User: The target is an ABM domain-containing protein from Hyphomicrobiales.

Target sequence: MAIEEFFSIIDYIVDGPQTQEAVISAFADIQRQWVAPYPGYLSAQFLASADGTRVKCIVRWASEADFAHFEDVSDTKGRSEAIQQALRGLSCTAERRSFKLVRVVDPQTGPGAYQPDEACGLPRGNGRATS

Starting minibinder sequence: NRFLSVSAIFYKDGTIRLKSYYIDDDGIGVEATQEIDEDGRITRARVLRDGVDVDVDDDDDRERLRLLNYASIASLV

Predicted complex (target, then binder):
Amino acid sequence: MAIEEFFSIIDYIVDGPQTQEAVISAFADIQRQWVAPYPGYLSAQFLASADGTRVKCIVRWASEADFAHFEDVSDTKGRSEAIQQALRGLSCTAERRSFKLVRVVDPQTGPGAYQPDEACGLPRGNGRATS
Amino acid sequence: NRFLSVSAIFYKDGTIRLKSYYIDDDGIGVEATQEIDEDGRITRARVLRDGVDVDVDDDDDRERLRLLNYASIASLV
């Protein structure tokens, strides 16, 4: 896990599921066309809230320097116009903030991991279940 | 300029409310709040530099704000 990783995270608030889908589709295309070609781009993940009113886009970069390079050399005007076109006629709030990756907790495996074979609703005597 | 955060509200009628916070070339924090009509005209603007209101009424200031709008919207990636 690279601790240098840098995240650009955009939170969108939308007026319902149809707009949620439209924003995800449009911004996935913007990421593919205007951002992903640059060195250090790792991924963009789009998360949709169950109530249909929020989107979170998590853009991963290998480093902050790669993100800064992208901002420095990319076509700012073209990207701005693409974003405005994509949101034409939609009601949407968008907020972007930057984050550094500082800590990762990996899954626990081996003896301390949860053992899902216990009987439903019935306590097992004293102590933890034995396999 | 280095954007620390950008927030934008896009309305169905094409108006935009835009707020950006960035560090300028002198290392000073700047907060710009703007309302932009459907034709791209700035209808309201307020700029705080190091927490102090900055006058943005002349033509050079308005052109800088227009360029800032491009950059702020573009940063929503």

Expert: All structures and binding effects here are computed, not measured, and may be mistaken.

User: What do the binder swaps p.Val6Tyr and p.Ser75Glu do together?

Expert: Predicted binding is reduced, so the starting design remains the current lead. In the binder's first strand, Tyr6 loses the backbone hydrogen bond that valine makes with target Arg96. In its helix, Glu75 keeps serine's hydrogen bond to Arg96 and adds a salt bridge, but sits near the like charge of target Glu71. Either swap could be responsible.

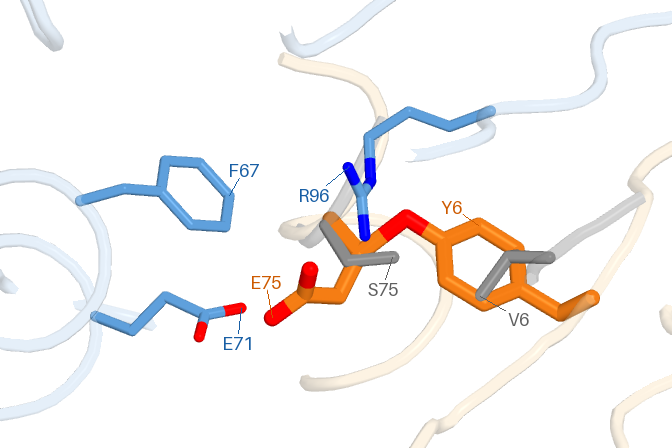
The swaps p.Val6Tyr and p.Ser75Glu, with old side chains gray, new ones orange, and target Phe67, Glu71 and Arg96 blue. Dashes in these pictures mark polar contacts in a single prediction; a bond that most other predictions lack is treated as absent in the text.

User: How about p.Leu4Lys, in the first strand?

Expert: The modelled interface improves, making this the current lead. Leucine only grazes target Arg96, Arg97 and Ser98, and lysine has no lasting partner, so contacts do not explain the gain. A charged side chain may simply suit an exposed position.

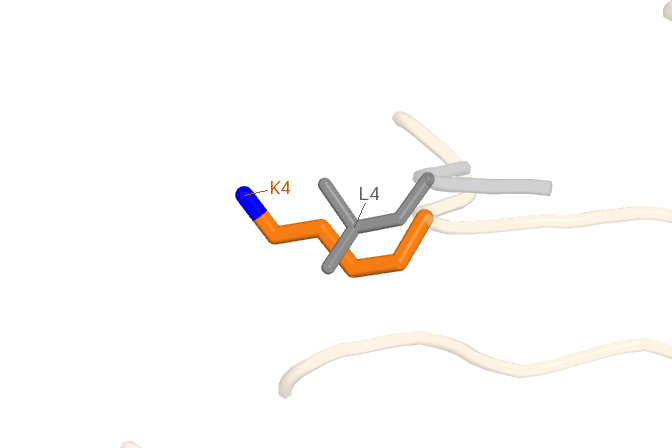
The swap p.Leu4Lys, with no target residue near enough to draw.

User: What happens with p.Tyr11Phe and p.Ile73Leu?

Expert: Predicted binding is essentially unchanged, and neither is kept. Binder position 11 skims target Leu90 with or without its hydroxyl. In the binder's helix, Ile73 rests against target Ser80, Ile83 and Gln84, whereas leucine retains only Ser80. Binder Phe10 picks up Ile83, which may compensate.

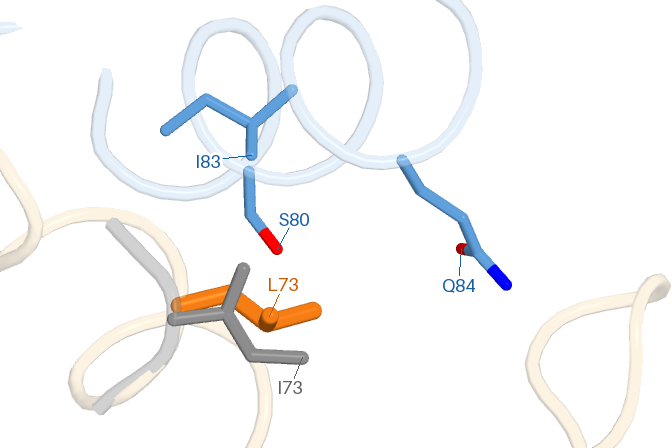
The swap p.Ile73Leu beside target Ser80, Ile83 and Gln84.

User: And p.Arg2Lys with p.Ala8Leu?

Expert: The modelled interface deteriorates sharply, and both are dropped. Beforehand, binder Arg2 brushes target Glu71, and binder Ala8 pairs its backbone with target Ala94. Afterwards, the binder cannot be placed reliably. Leucine might crowd the paired strands, but this trial does not separate the swaps.

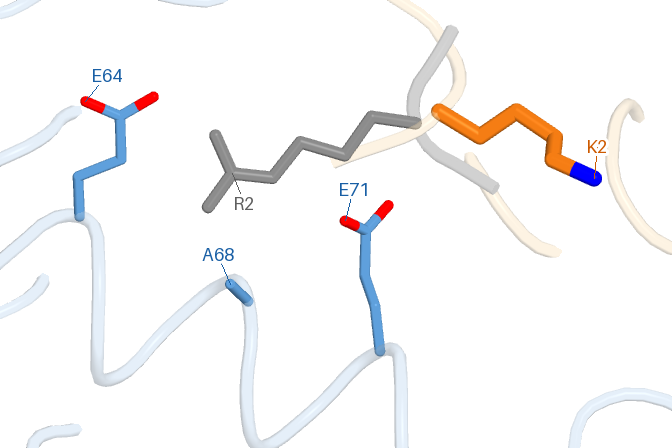
The swap p.Arg2Lys with target Glu64, Ala68 and Glu71.

User: What comes of p.Ser5Thr plus p.Tyr70Asp?

Expert: Predicted affinity is higher, and both join Lys4 in the current lead. Binder Ser5 hardly reaches target Arg96, while threonine, a good strand former, settles against target Arg97. In the binder's helix, Tyr70 lies against target Lys77 and Ser80, with a backbone hydrogen bond to the latter. Aspartate gives up Lys77 and bonds to Ser80 through its side chain. Binder Lys12 also loses its salt bridge with target Asp15. Neither swap can be credited alone.

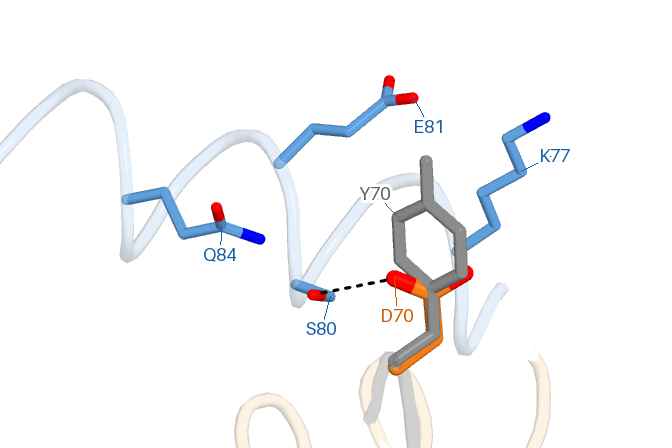
The swap p.Tyr70Asp near target Lys77, Ser80, Glu81 and Gln84.

User: How does p.Val6Ser fare?

Expert: The modelled interaction gets weaker, so valine stays. The backbone bond to target Arg96 survives, but binder Asn1 loses contacts with target Phe6, Phe67 and Glu71. Valine's compact, branched side chain plausibly holds this end of the strand in shape better than serine.

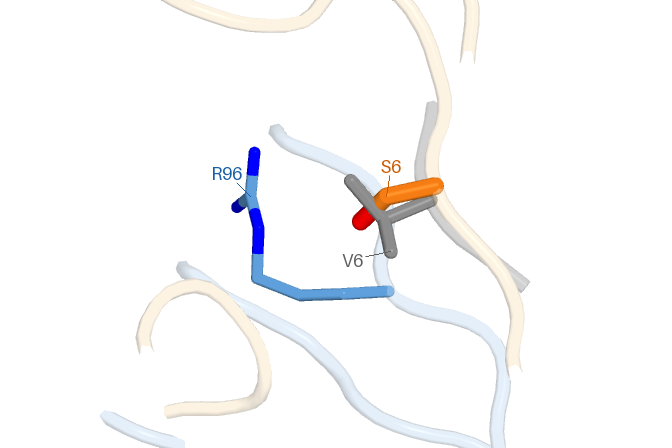
The swap p.Val6Ser next to target Arg96.

User: What about p.Ile73Arg, in the helix?

Expert: Predicted affinity is lower, and the swap is discarded. Arginine hydrogen-bonds to target Ser80 and Gln84 but gives up isoleucine's packing against Ile83 and Gln84. Leucine also loses that packing and is tolerated in its paired trial, so the likelier problem is a long, charged side chain beside a partly nonpolar surface.

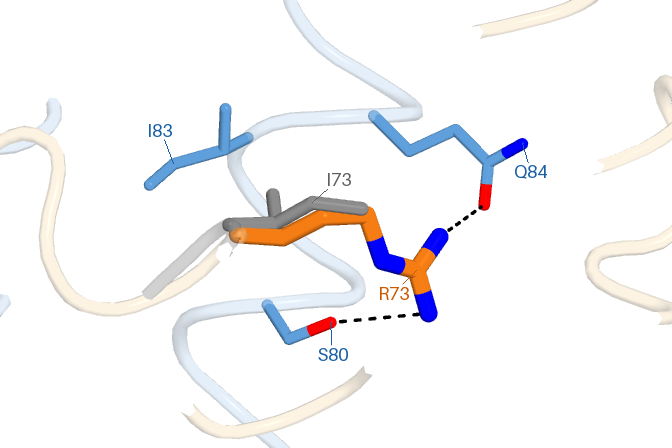
The swap p.Ile73Arg with target Ser80, Ile83 and Gln84.

User: What does p.Ala71Gly do?

Expert: It reduces predicted binding, so alanine is retained. Both residues only graze target Thr76, leaving no explanation in the contacts. Glycine's flexibility may make the binder's helix less stable.

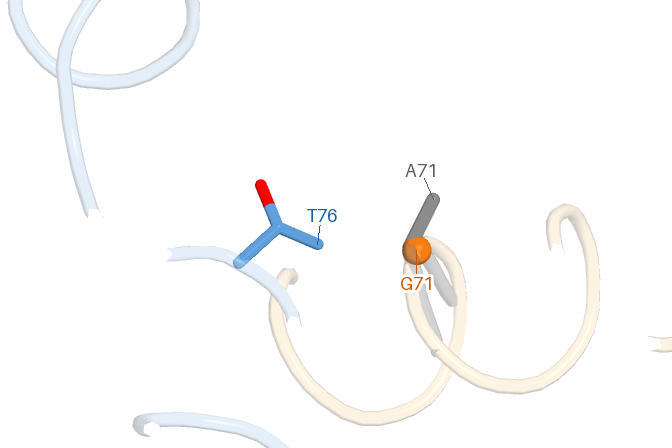
The swap p.Ala71Gly beside target Thr76.

User: How does the trial of p.Lys19Leu and p.Leu68Met turn out?

Expert: Predicted affinity is much lower, and the current lead stands. Neither position, in the binder's second strand and helix respectively, holds a target contact before or after. Elsewhere, binder Lys4 gains bonds to target Glu64 and Ser98, while binder Lys12 and Ile16 lose target Leu90 and Gln84, respectively. This suggests an indirect effect on the binder's fold or seating, from either swap or both.

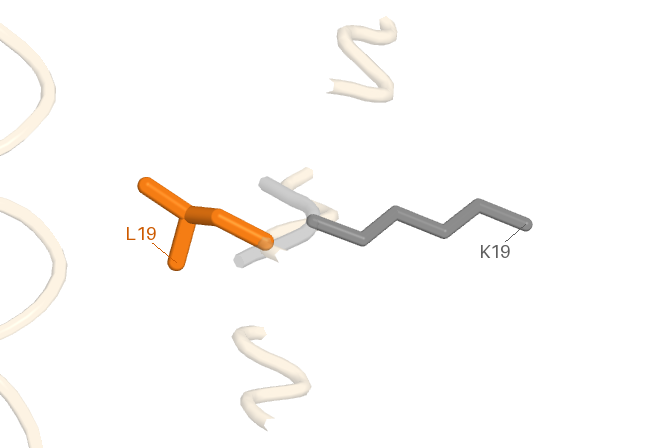
The swap p.Lys19Leu, with no target residue within drawing range.

User: And p.Ser7Ala, in the first strand?

Expert: Predicted binding is about the same, so serine stays. Either residue lies against target Glu95, suggesting that the hydroxyl adds little.

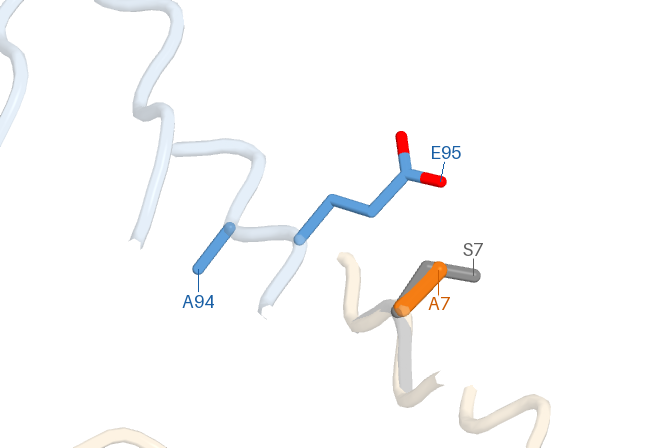
The swap p.Ser7Ala alongside target Ala94 and Glu95.

User: What is the effect of p.Tyr11Arg?

Expert: The modelled interaction holds steady, and the swap is not adopted. Arginine, like tyrosine, only brushes target Leu90. Binder Lys12 regains its salt bridge with target Asp15 while binder Ser7 loses target Glu95, with no evident net benefit.

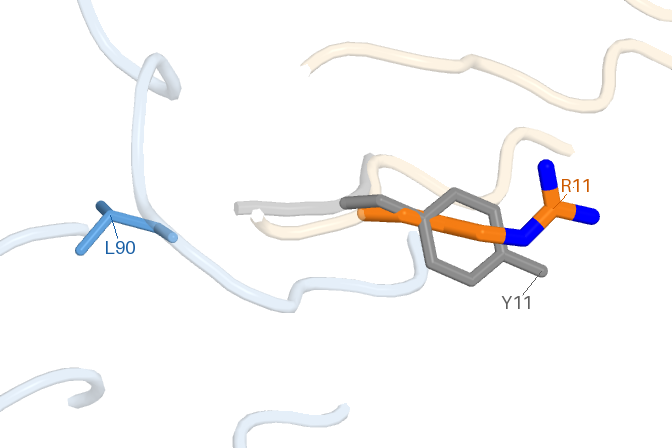
The swap p.Tyr11Arg near target Leu90.

User: What if p.Val6Ser and p.Ser7Ala are combined?

Expert: The modelled interface deteriorates, and the pair is set aside. The two positions keep their respective contacts with target Arg96 and Glu95, but binder Asn1 loses target Phe6, Phe67 and Ser98. The single-swap trials point to the loss of valine as the likely cause.

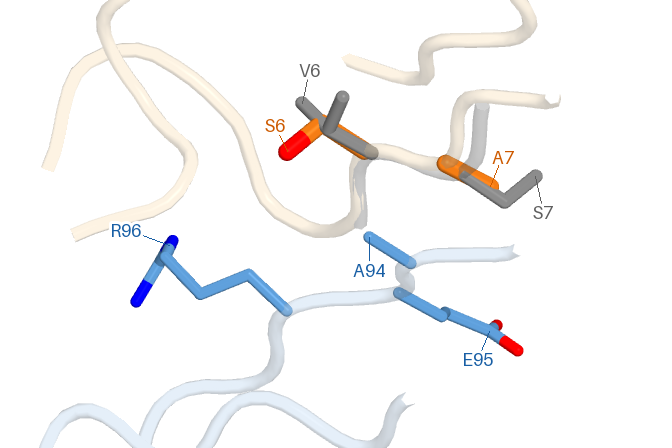
The swaps p.Val6Ser and p.Ser7Ala with target Ala94, Glu95 and Arg96.

User: How about p.Asp60Ala?

Expert: Predicted affinity stays about level, and aspartate remains. Neither residue at this helix position engages the target consistently. Binder Ser7 again slips off target Glu95, without apparent cost.

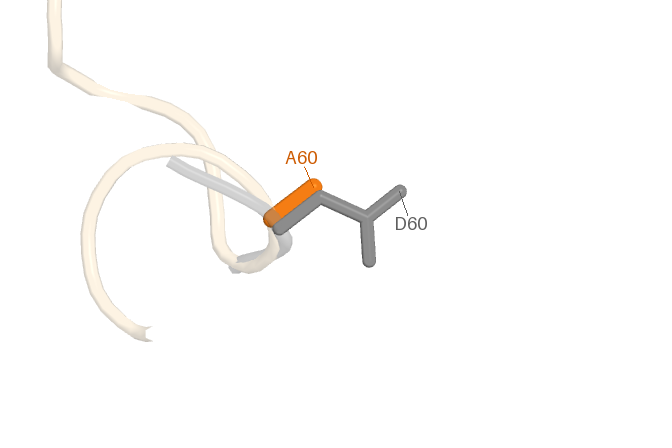
The swap p.Asp60Ala, with no target residue close enough to show.

User: What happens with p.Asp70Ile?

Expert: Predicted binding is effectively unchanged, so the current lead keeps Asp70. Isoleucine trades aspartate's side-chain hydrogen bond to target Ser80 for one involving backbone, and leans on target Thr76 and Lys77. The negative charge therefore seems dispensable, perhaps because packing can stand in for the polar contact.

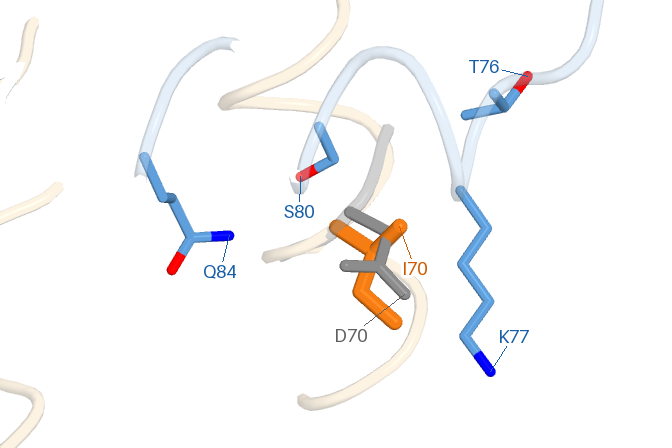
The swap p.Asp70Ile among target Thr76, Lys77, Ser80 and Gln84.

User: And p.Asn1Met together with p.Val6Ser?

Expert: The modelled interaction gets weaker, and neither is carried forward. Binder Asn1 rests on target Phe6 and Phe67 and hydrogen-bonds to target Glu64, Glu71, Arg96 and Ser98, whereas methionine merely grazes Glu71. Binder Ser6 keeps the backbone bond to Arg96, but binder Thr5 loses target Arg97. Since p.Val6Ser is unfavorable alone, methionine need not be the cause.

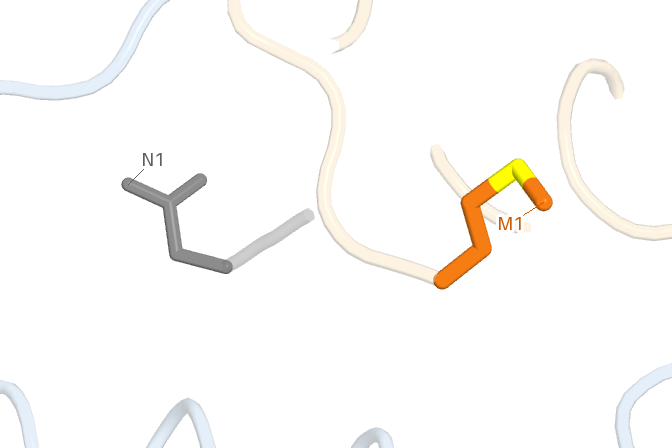
The swap p.Asn1Met, with the old binder overlaid on the new pose and no target residue near enough to draw.

User: What does p.Leu76Phe do, in the binder's tail?

Expert: The modelled interface fares about the same, so leucine stays. Leucine touches target Ala94, and the larger ring extends to Glu95 and Arg96 as well. Binder Val77 also gains a backbone hydrogen bond to target Ser8, but the wider contact brings no clear predicted advantage.

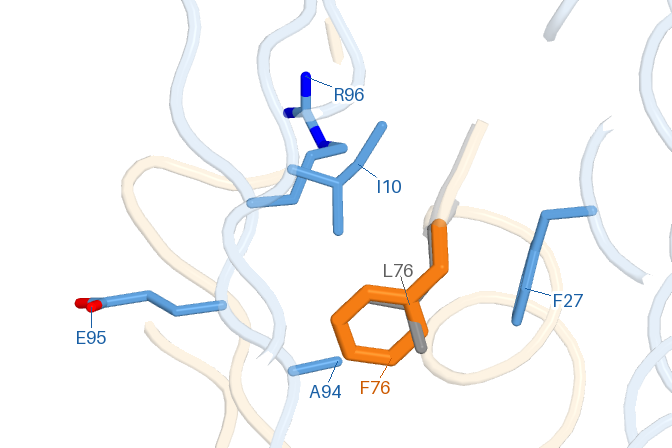
The swap p.Leu76Phe with target Ile10, Phe27, Ala94, Glu95 and Arg96.

User: How do p.Ala71His and p.Val77Asp fare?

Expert: Predicted binding is reduced, and both are dropped. Histidine meets target Thr76 more fully than alanine does. Binder Val77 nestles against target Val35, Phe70 and Arg79; aspartate forms a salt bridge with Arg79 but loses Phe70 and sits among target Ile30, Val35 and Ile83. Placing a charge in those oily surroundings may cost more than the bridge returns. However, binder Asn1 also loses contacts, and histidine could contribute.

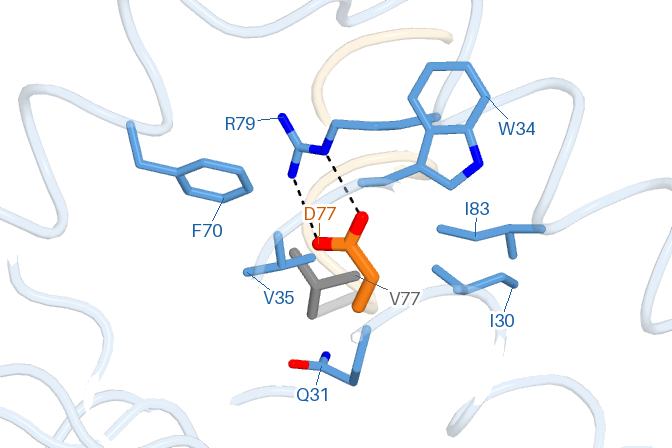
The swap p.Val77Asp amid target Ile30, Val35, Phe70, Arg79 and Ile83.

User: What about p.Asn1Met alone?

Expert: Predicted affinity is roughly unchanged, and asparagine stays. Its hydrogen bonds and packing again give way to a glancing contact with target Glu71, while binder Val77 gains a backbone bond to target Ser8. The Asn1 network thus appears dispensable, and its disruption probably does not explain the p.Val6Ser results.

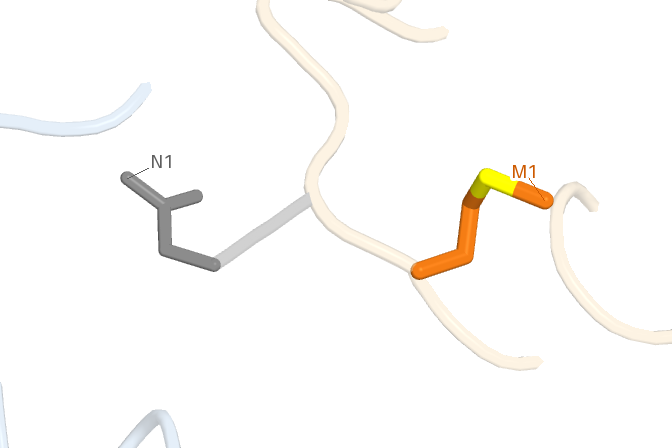
The swap p.Asn1Met, with the old binder superimposed on the new pose and no target residue within drawing range.

User: Which design is best overall, and what does this target want from a binder?

Expert: The best carries p.Leu4Lys, p.Ser5Thr and p.Tyr70Asp. Its predicted binding is improved over the start, and its interface is modelled with confidence.

Final sequence: NRFKTVSAIFYKDGTIRLKSYYIDDDGIGVEATQEIDEDGRITRARVLRDGVDVDVDDDDDRERLRLLNDASIASLV

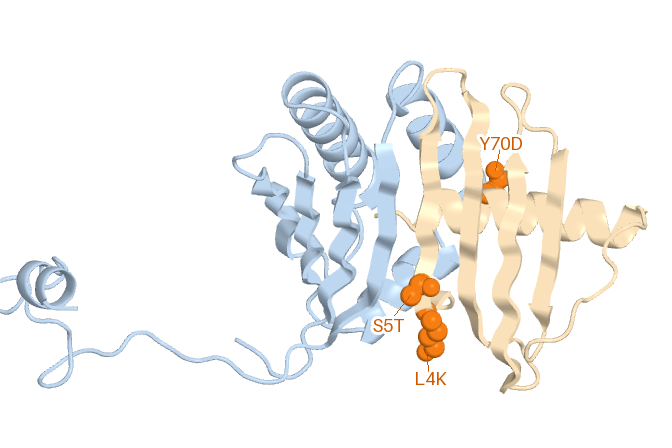
The whole final complex, with the target pale blue, the binder pale orange and side chains that differ from the start as orange spheres.

The predictions favor a binder strand whose Val6, Ala8 and Phe10 pair backbone to backbone with target Arg96, Ala94 and Cys92, with the Phe10 ring against target Leu87. Valine is preferred at binder position 6, even though serine makes the same backbone bond. Keeping position 8 small is prudent, although that rests on a paired swap. Lysine does better than leucine at position 4, while positions 1, 7 and 11 tolerate the alternatives tried.

Along the binder's helix and tail, the predictions favor nonpolar side chains: Ile73 against target Ser80, Ile83 and Gln84, and probably Val77 against target Val35 and Phe70. Binder Ala74 and Ser75 also contact the target, though neither is tested alone. Binder Thr5 and Asp70 help as a pair, yet isoleucine serves about as well at 70, and position 76 accepts leucine or phenylalanine.

In the binder, the predictions argue against serine at 6, glycine at 71 and arginine at 73, and less certainly against aspartate at 77. The combination of Leu19 and Met68 is also best avoided, even though neither holds a contact with the target.